# Fitting a nanobody to a bacterial DUF4258 protein

This site on a bacterial DUF4258 domain-containing protein posed a problem of mixed chemistry. One loop placed two acidic residues, a valine and an arginine in a row, with aromatic and basic side chains nearby, so a nanobody had to cover nonpolar surface while accommodating charges of both signs. All structures and binding changes described here came from computation, and none was checked experimentally.

Target sequence: MAANVLDQVRAAAAKKVLYLPHAVRQMSRPSRMISPAEVDAAIAAGELIEDYPEDVRGHSCLLLGSGDSGRPIHVVCAPKPDYLAIITAYIPHPEQWSADFKRRK

Starting nanobody: EVQLVESGGGLVQPGRSLTLSCAASGSTSSTDAMGWYRQAPGKQRELVAAIWDGLIEYADSVKGRFTISRDNAKNSIYLQMNSLRPEDTALYYCARVEPDKTPRNYWGQGTQVTVSS

The predicted pose of the binder on its target:
């Protein structure tokens, strides 16, 4: 089931990637400055770590990827029929996540 | 913690209208995604309408008949249901998710809508 949503994510991203206004705001925070390239890498090579089938924003999931200088990047996205919606992206806080950033504390 | 309370359900005849309300309390933000789901007996819960980040989405089955709206001053969303049909009969749930936290829906208790002659 988790593998199915990741396949959908990658298929949707191959069509179009749409950054929602909230995602742009979160990526642009001075402490983050997450680039679209970092998000692209998380989609292409990242690991699906959580699945959210009943998210009000649509069936969404959480990906863990590696950003610039190897920093951990979390991306929440939802595959839509014609595009992948990027809902938010952030740098996971070690107080809230395990050392590998895959499990919540 | 967030609490959601739905109201406005009832028994109505086909073709009539109802307005559902969902009041949110606790730590809420005007940017939170909120929406209405419904579940008929023996069926999976389905999204009816959602409002978030300047976007509004509807299930195809209700498009043109239902209207979602939000009143940020009252921390509330509404569902105006027009031209009701027997297939709209369900328990209607309000749901909310915070954009920056785990997309874990907070759910209300539900309000019953029954459309019958």
């Amino acid at each position: 089931m988790a593998a199915n949503v990741l396949d959908q994510v990658r298929a949707a991203a191959a069509k179009k990637v749409l950054y929602l206004p909230h995602a742009v705001r979160q990526m642009s925070r001075p402490s983050r400055m997450i680039s679209p390239a970092e998000v692209d890498a998380a989609i292409a090579a990242g690991e699906l770590i959580e699945d959210y089938p009943e998210d009000v924003r649509g069936h969404s999931c959480l990906l863990l990827g590696s950003g610039d200088s190897g920093r951990p990047i979390h991306v929440v996205c939802a595959p839509k029929p014609d595009y992948l919606a990027i809902i938010t992206a952030y740098i996971p806080h070690p107080e809230q996540w395990s050392a590998d950033f895959k499990r919540r504390k | 913690e967030v609490q959601l309370v739905e109201s406005g359900g009832g028994l109505v005849q086909p073709g009539r209208s109802l307005t559902l309300s969902c009041a949110a309390s606790g730590s809420t933000s005007s940017t939170d995604a909120m929406g209405w789901y419904r579940q008929a007996p023996g069926k999976q819960r389905e999204l009816v309408a959602a409002i978030w980040d300047g976007l509004i989405e509807y299930a195809d089955s209700v498009k043109g008949r239902f209207t979602i709206s939000r009143d940020n001053a009252k921390n509330s969303i509404y569902l105006q249901m027009n031209s009701l049909r027997p297939e709209d009969t369900a328990l209607y749930y309000c749901a909310r998710v915070e954009p920056d936290k785990t997309p874990r829906n907070y759910w209300g208790q539900g309000t019953q809508v029954t459309v019958s002659s």

Numbering is sequential along each chain, not by an antibody scheme. Each variant was compared with its parent, the best design up to that point.

## Around the target's E54–R57 loop

In the starting model, binder A33, Y37 and A50 surrounded target V56, while binder R45 formed a salt bridge with target E54. The replacement G35Y put a large ring on a CDR1 glycine that only grazed target V56. The variant ranked lower. It could not be placed reliably on the target, so crowding near the valine was only a plausible explanation.

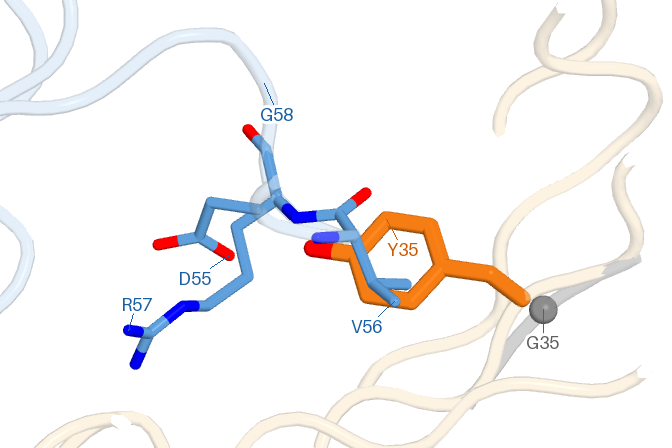
G35Y overlaid on the parent's pose near target D55, V56 and R57, with the old residue gray, the new one orange and the target blue. Here and below, any dashes link polar atoms that lie close in one sampled model; the text counts only contacts that most of the models share.

A50Y, E98Q and D100L came together. Binder A50 had rested against target V56, E98 had brushed target R57, and D100 had hydrogen-bonded to target H22 and touched Q26. The combination was predicted to impair binding. No dependable complex emerged, and added bulk or lost polar contacts could each have contributed.

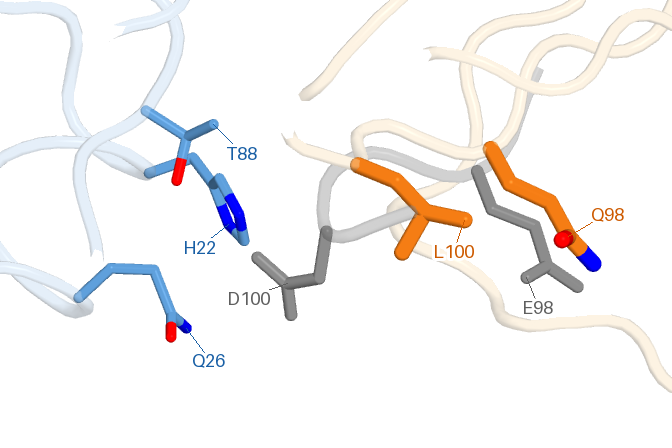
D100L and E98Q overlaid on the parent's pose, with target H22, Q26 and T88.

G35K and P103N replaced the glycine beside target V56 and a CDR3 proline lying against target Y52 and D55. Predicted affinity decreased, and the binding geometry was uncertain. Both larger residues tried at binder position 35 thus accompanied losses, suggesting limited room, although here the proline's removal could also have mattered.

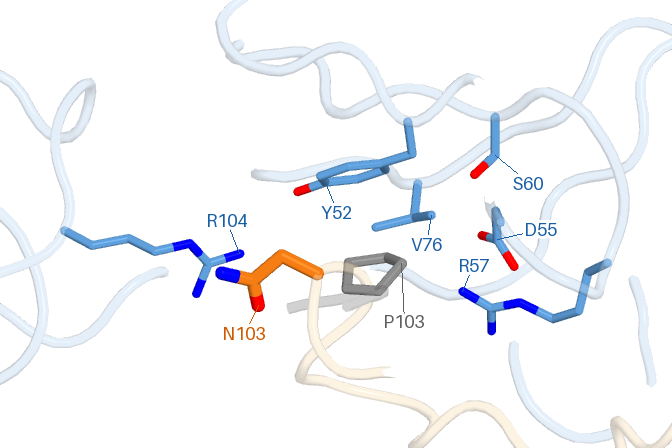
P103N among target Y52, D55, V76 and R104.

## CDR2 and the surface near target L20

L55W enlarged a CDR2 leucine that made only glancing contact with target L20. Predicted affinity was essentially unchanged, and the starting design remained the parent. The tryptophan reached target L18, L20 and Y83, but binder A33 lost contact with target V56, and binder D53 with target P21. Those losses may have offset the extra packing.

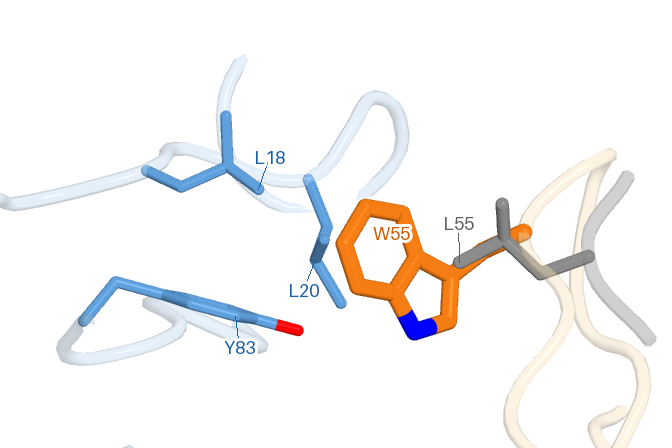
L55W beside target L18, L20 and Y83.

The next variant combined W52Y and R104E. Binder W52 had lain against target L20 and R57, whereas binder R104, in CDR3, had no consistent partner. The modelled interaction got much stronger, and both replacements were carried forward.

The tyrosine kept both packing partners and added hydrogen bonds to target K80 and the backbone of target R57, although binder A33 slipped off target V56. Its hydroxyl probably suited this partly polar surface. Binder E104 had no stable contact yet, but may have eased repulsion from the target's arginines. This variant could not separate the two effects.

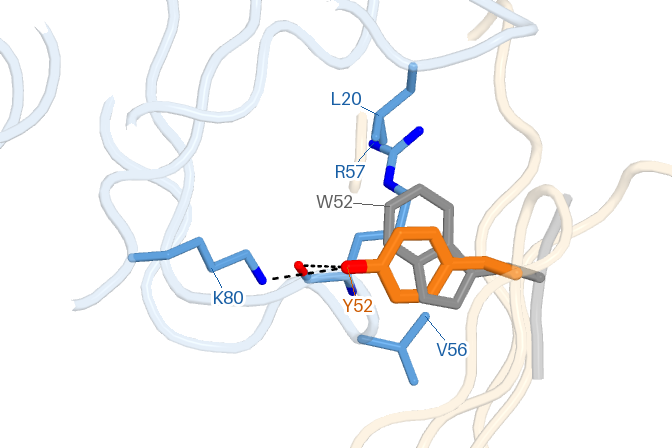
W52Y with target L20, V56, R57 and K80.

## CDR3 and its neighbors

K101E, T102P and N105F all fell in CDR3. Binder K101 had lacked a regular partner, T102 had touched and hydrogen-bonded to target R104, and N105 had hydrogen-bonded to the backbone of target E54. Together they were predicted to improve binding, and this variant became the parent.

Binder E101 formed salt bridges with target R29 and R32, leaned on target Y90 and made a backbone hydrogen bond to target Q96. The proline settled against target W97 and R104, and the phenylalanine against target Y52 and D55. In the framework, binder Y37 gained packing with target E54, and L47 with target V56, which binder V97 no longer touched. Charge pairing and ring packing together apparently outweighed the hydrogen bonds given up.

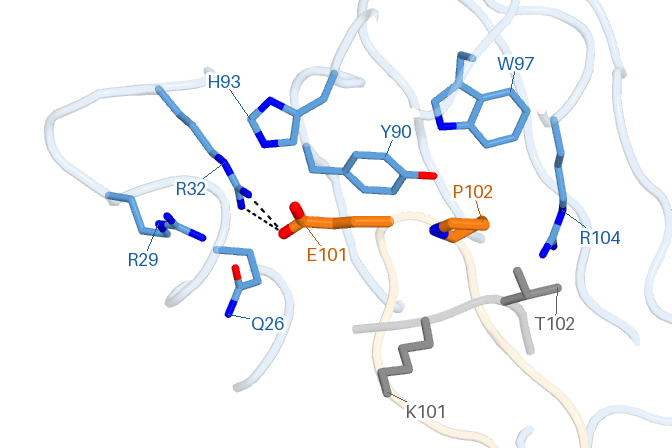
T102P and K101E with target R29, R32, Y90, W97 and R104.

E57T, V97I and D100E followed. In the parent, binder E57 in CDR2 formed a salt bridge with target K80, V97 touched target R57, and D100 now hydrogen-bonded to target T88. Predicted affinity decreased sharply. The isoleucine contacted target D55 and R57, but neither the threonine nor the new glutamate held a partner. Binder Y52 also lost its hydrogen bonds, as did binder D53 with the backbone of target H22, suggesting a wider disruption of CDR2's polar network.

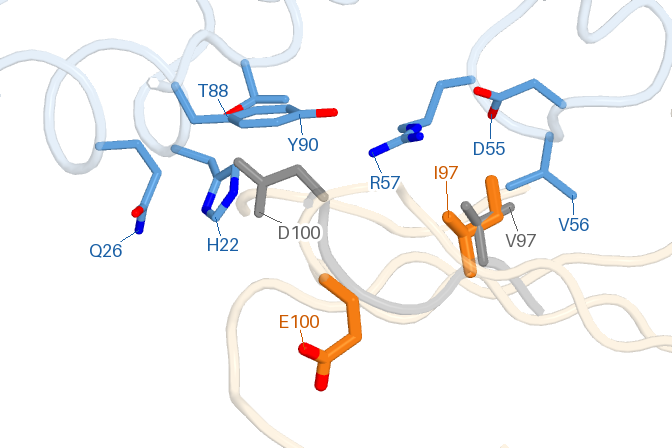
V97I and D100E with target H22, D55, R57 and T88.

E104R and F105R replaced a binder glutamate that by now formed a salt bridge with target R104, and the ring lying on target Y52 and D55. The pair was computed to be strongly unfavorable. Binder R104 found no lasting contact, while R105 turned to target E54, touching it and hydrogen-bonding to its backbone. Binder V97 regained target V56, but these gains probably could not repay the lost salt bridge and aromatic packing.

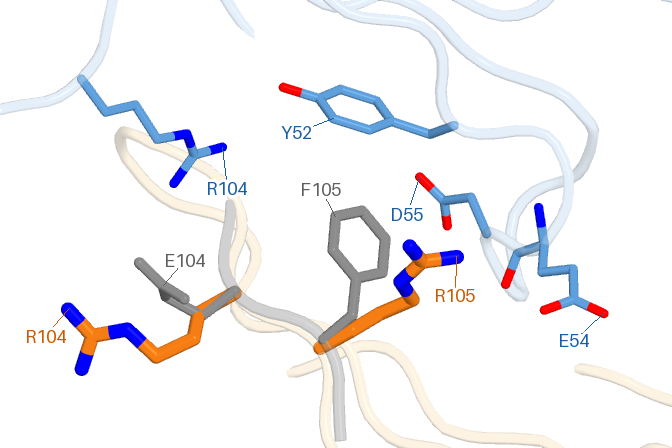
F105R and E104R with target Y52, E54, D55 and R104.

A50L and E104Q enlarged the alanine against target V56 and neutralized the glutamate paired with target R104. This variant ranked far lower and yielded no trustworthy binding geometry. As with A50Y, crowding at the valine was plausible, but neither replacement was tested alone.

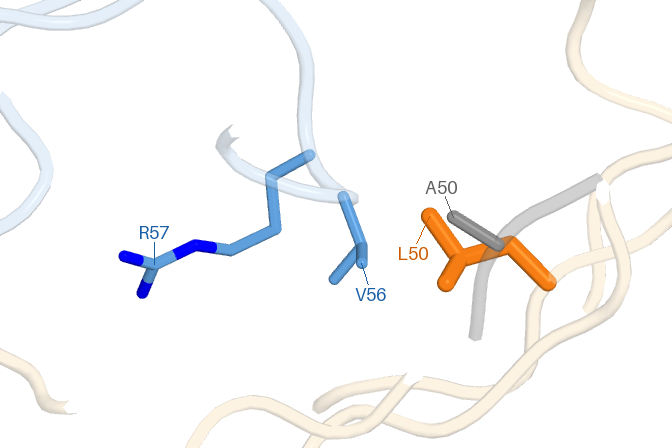
A50L beside target V56 and R57.

## The surfaces at target W97, Y52 and R57

A33V and P102L changed a CDR1 alanine touching target R57 and the proline against target W97 and R104. The modelled interaction got much weaker. With the complex poorly defined, no contacts could show which replacement was responsible.

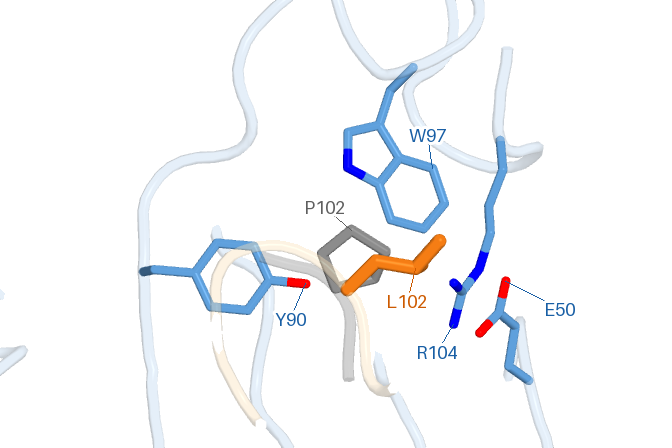
P102L overlaid on the parent's pose, with target Y90, W97 and R104.

P102I alone replaced that same proline, the partner of target W97 and R104. It was predicted to impair binding severely. Isoleucine kept target R104 but lost W97, and new backbone hydrogen bonds, from binder P99 to target H22 and binder E101 to target Y90, did not compensate. Proline probably supplied a fit and a backbone restraint that an open hydrophobic chain could not.

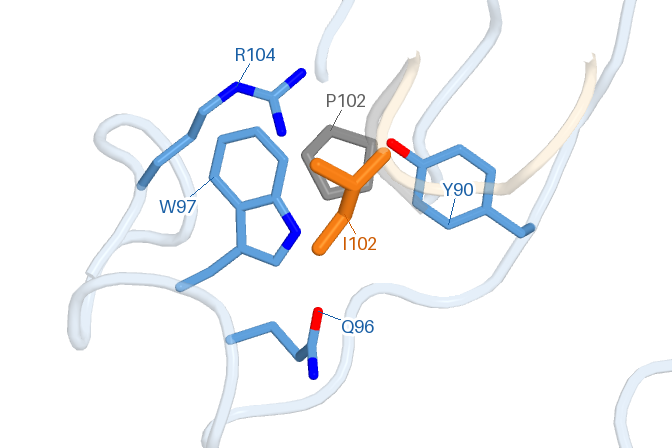
P102I with target Y90, Q96, W97 and R104.

Y52L and V97Q altered two binder residues touching target R57; the tyrosine also contacted target L20 and hydrogen-bonded to target K80 and the R57 backbone. Predicted affinity decreased steeply. No reliable arrangement was found, though removing the hydroxyl-bearing ring and making a packing residue polar could both have been costly.

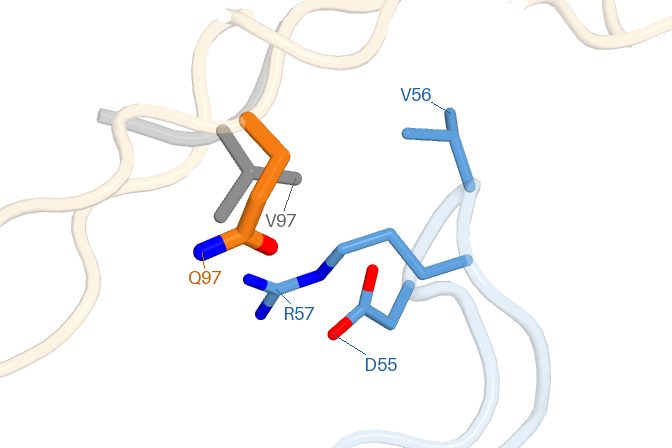
V97Q near target D55, V56 and R57.

F105W enlarged the binder ring resting on target Y52 and D55. The variant ranked far below the parent. Tryptophan kept both partners, but binder Y52 lost its hydrogen bond to the backbone of target R57. The larger ring may have nudged that loop, although the contacts only partly explained so large a drop.

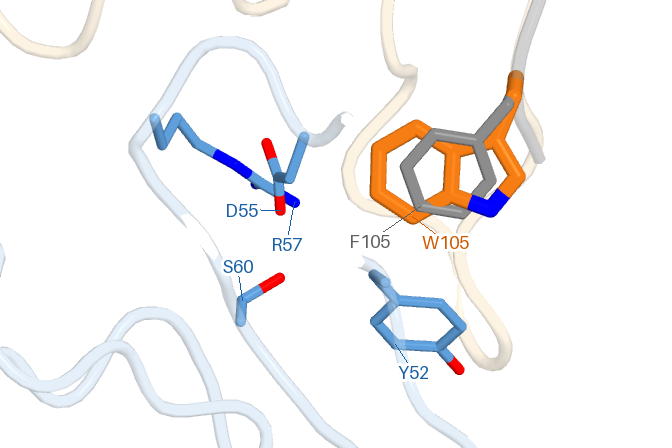
F105W with target Y52, D55, R57 and S60.

Y52W and E104N restored the original tryptophan in place of the tyrosine bonded to target R57 and K80, and removed the charge paired with target R104. The result was computed to be highly unfavorable. Tryptophan touched only target R57, and asparagine made a hydrogen bond in place of the salt bridge. Binder L47 also lost target V56, and binder D53 lost target P21 and H22. This mirrored the earlier gain at these two positions, again without separating them.

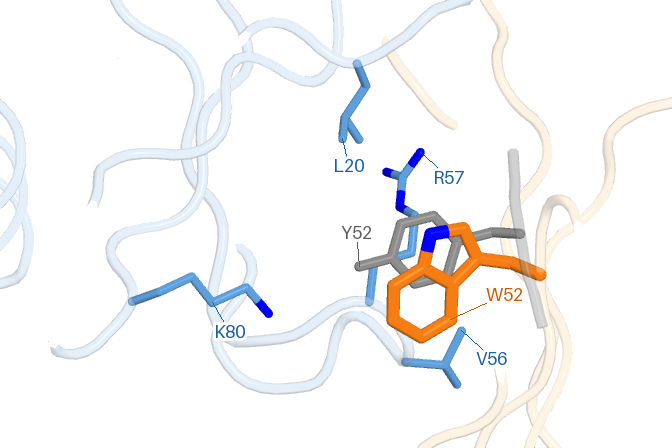
Y52W with target L20, V56, R57 and K80.

A33S added a hydroxyl to the small CDR1 side chain against target R57. Predicted affinity increased, and the serine was carried forward. It touched the same arginine and showed no new hydrogen bond, so the contacts did not explain the gain. A small polar group may simply have suited the charged surroundings.

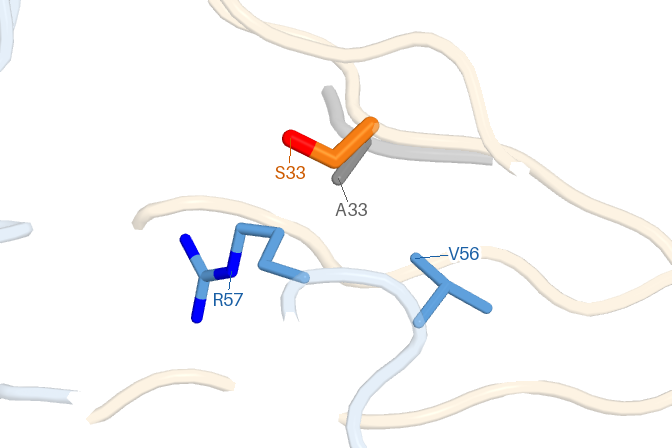
A33S beside target V56 and R57.

Y52Q and P103I replaced the tyrosine engaging target L20, R57 and K80, and a proline that sat against target Y52 and V76 while its backbone hydrogen-bonded to target R104. The modelled interaction became far weaker. The variant had no convincing placement, leaving lost aromatic contacts and an altered CDR3 shape as possible causes.

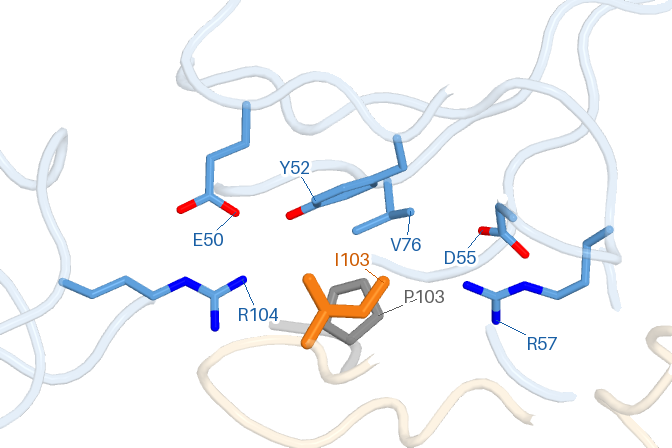
P103I overlaid on the parent's pose, with target Y52, V76 and R104.

## The whole interface

The best design carried A33S, W52Y, K101E, T102P, R104E and N105F. It ranked far higher than the starting nanobody, and its interface was predicted with confidence.

Final nanobody: EVQLVESGGGLVQPGRSLTLSCAASGSTSSTDSMGWYRQAPGKQRELVAAIYDGLIEYADSVKGRFTISRDNAKNSIYLQMNSLRPEDTALYYCARVEPDEPPEFYWGQGTQVTVSS

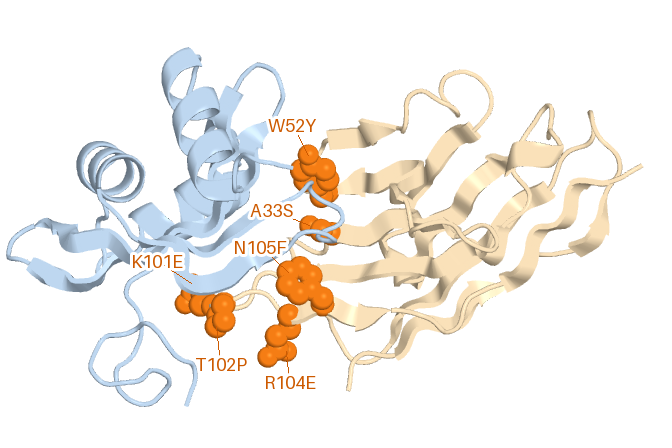
The final complex, with the target pale blue, the binder pale orange and side chains differing from the start as orange spheres.

The predictions favored a binder that enclosed the target's E54–R57 loop. Binder framework residues Y37, R45, L47 and W107, never varied, held its acidic residues and valine, while binder S33, Y52 and V97 met its arginine. Serine was preferred to alanine at binder position 33, and the best designs kept G35 and A50 small. In CDR2, they offered target K80 both a tyrosine hydroxyl at 52 and a glutamate at 57.

In CDR3, the predictions favored glutamate at 101 facing target R32, prolines at 102 and 103 against target W97 and Y52, respectively, and phenylalanine at 105. Glutamate at binder position 104 also accompanied the best results, though its salt bridge did not appear in the final model. The clearest things to avoid, each tested alone, were tyrosine at binder position 35, isoleucine at 102 and tryptophan at 105. Combined replacements argued more tentatively against bulk at 50 and against giving up binder Y52, P103 or the acidic side chains.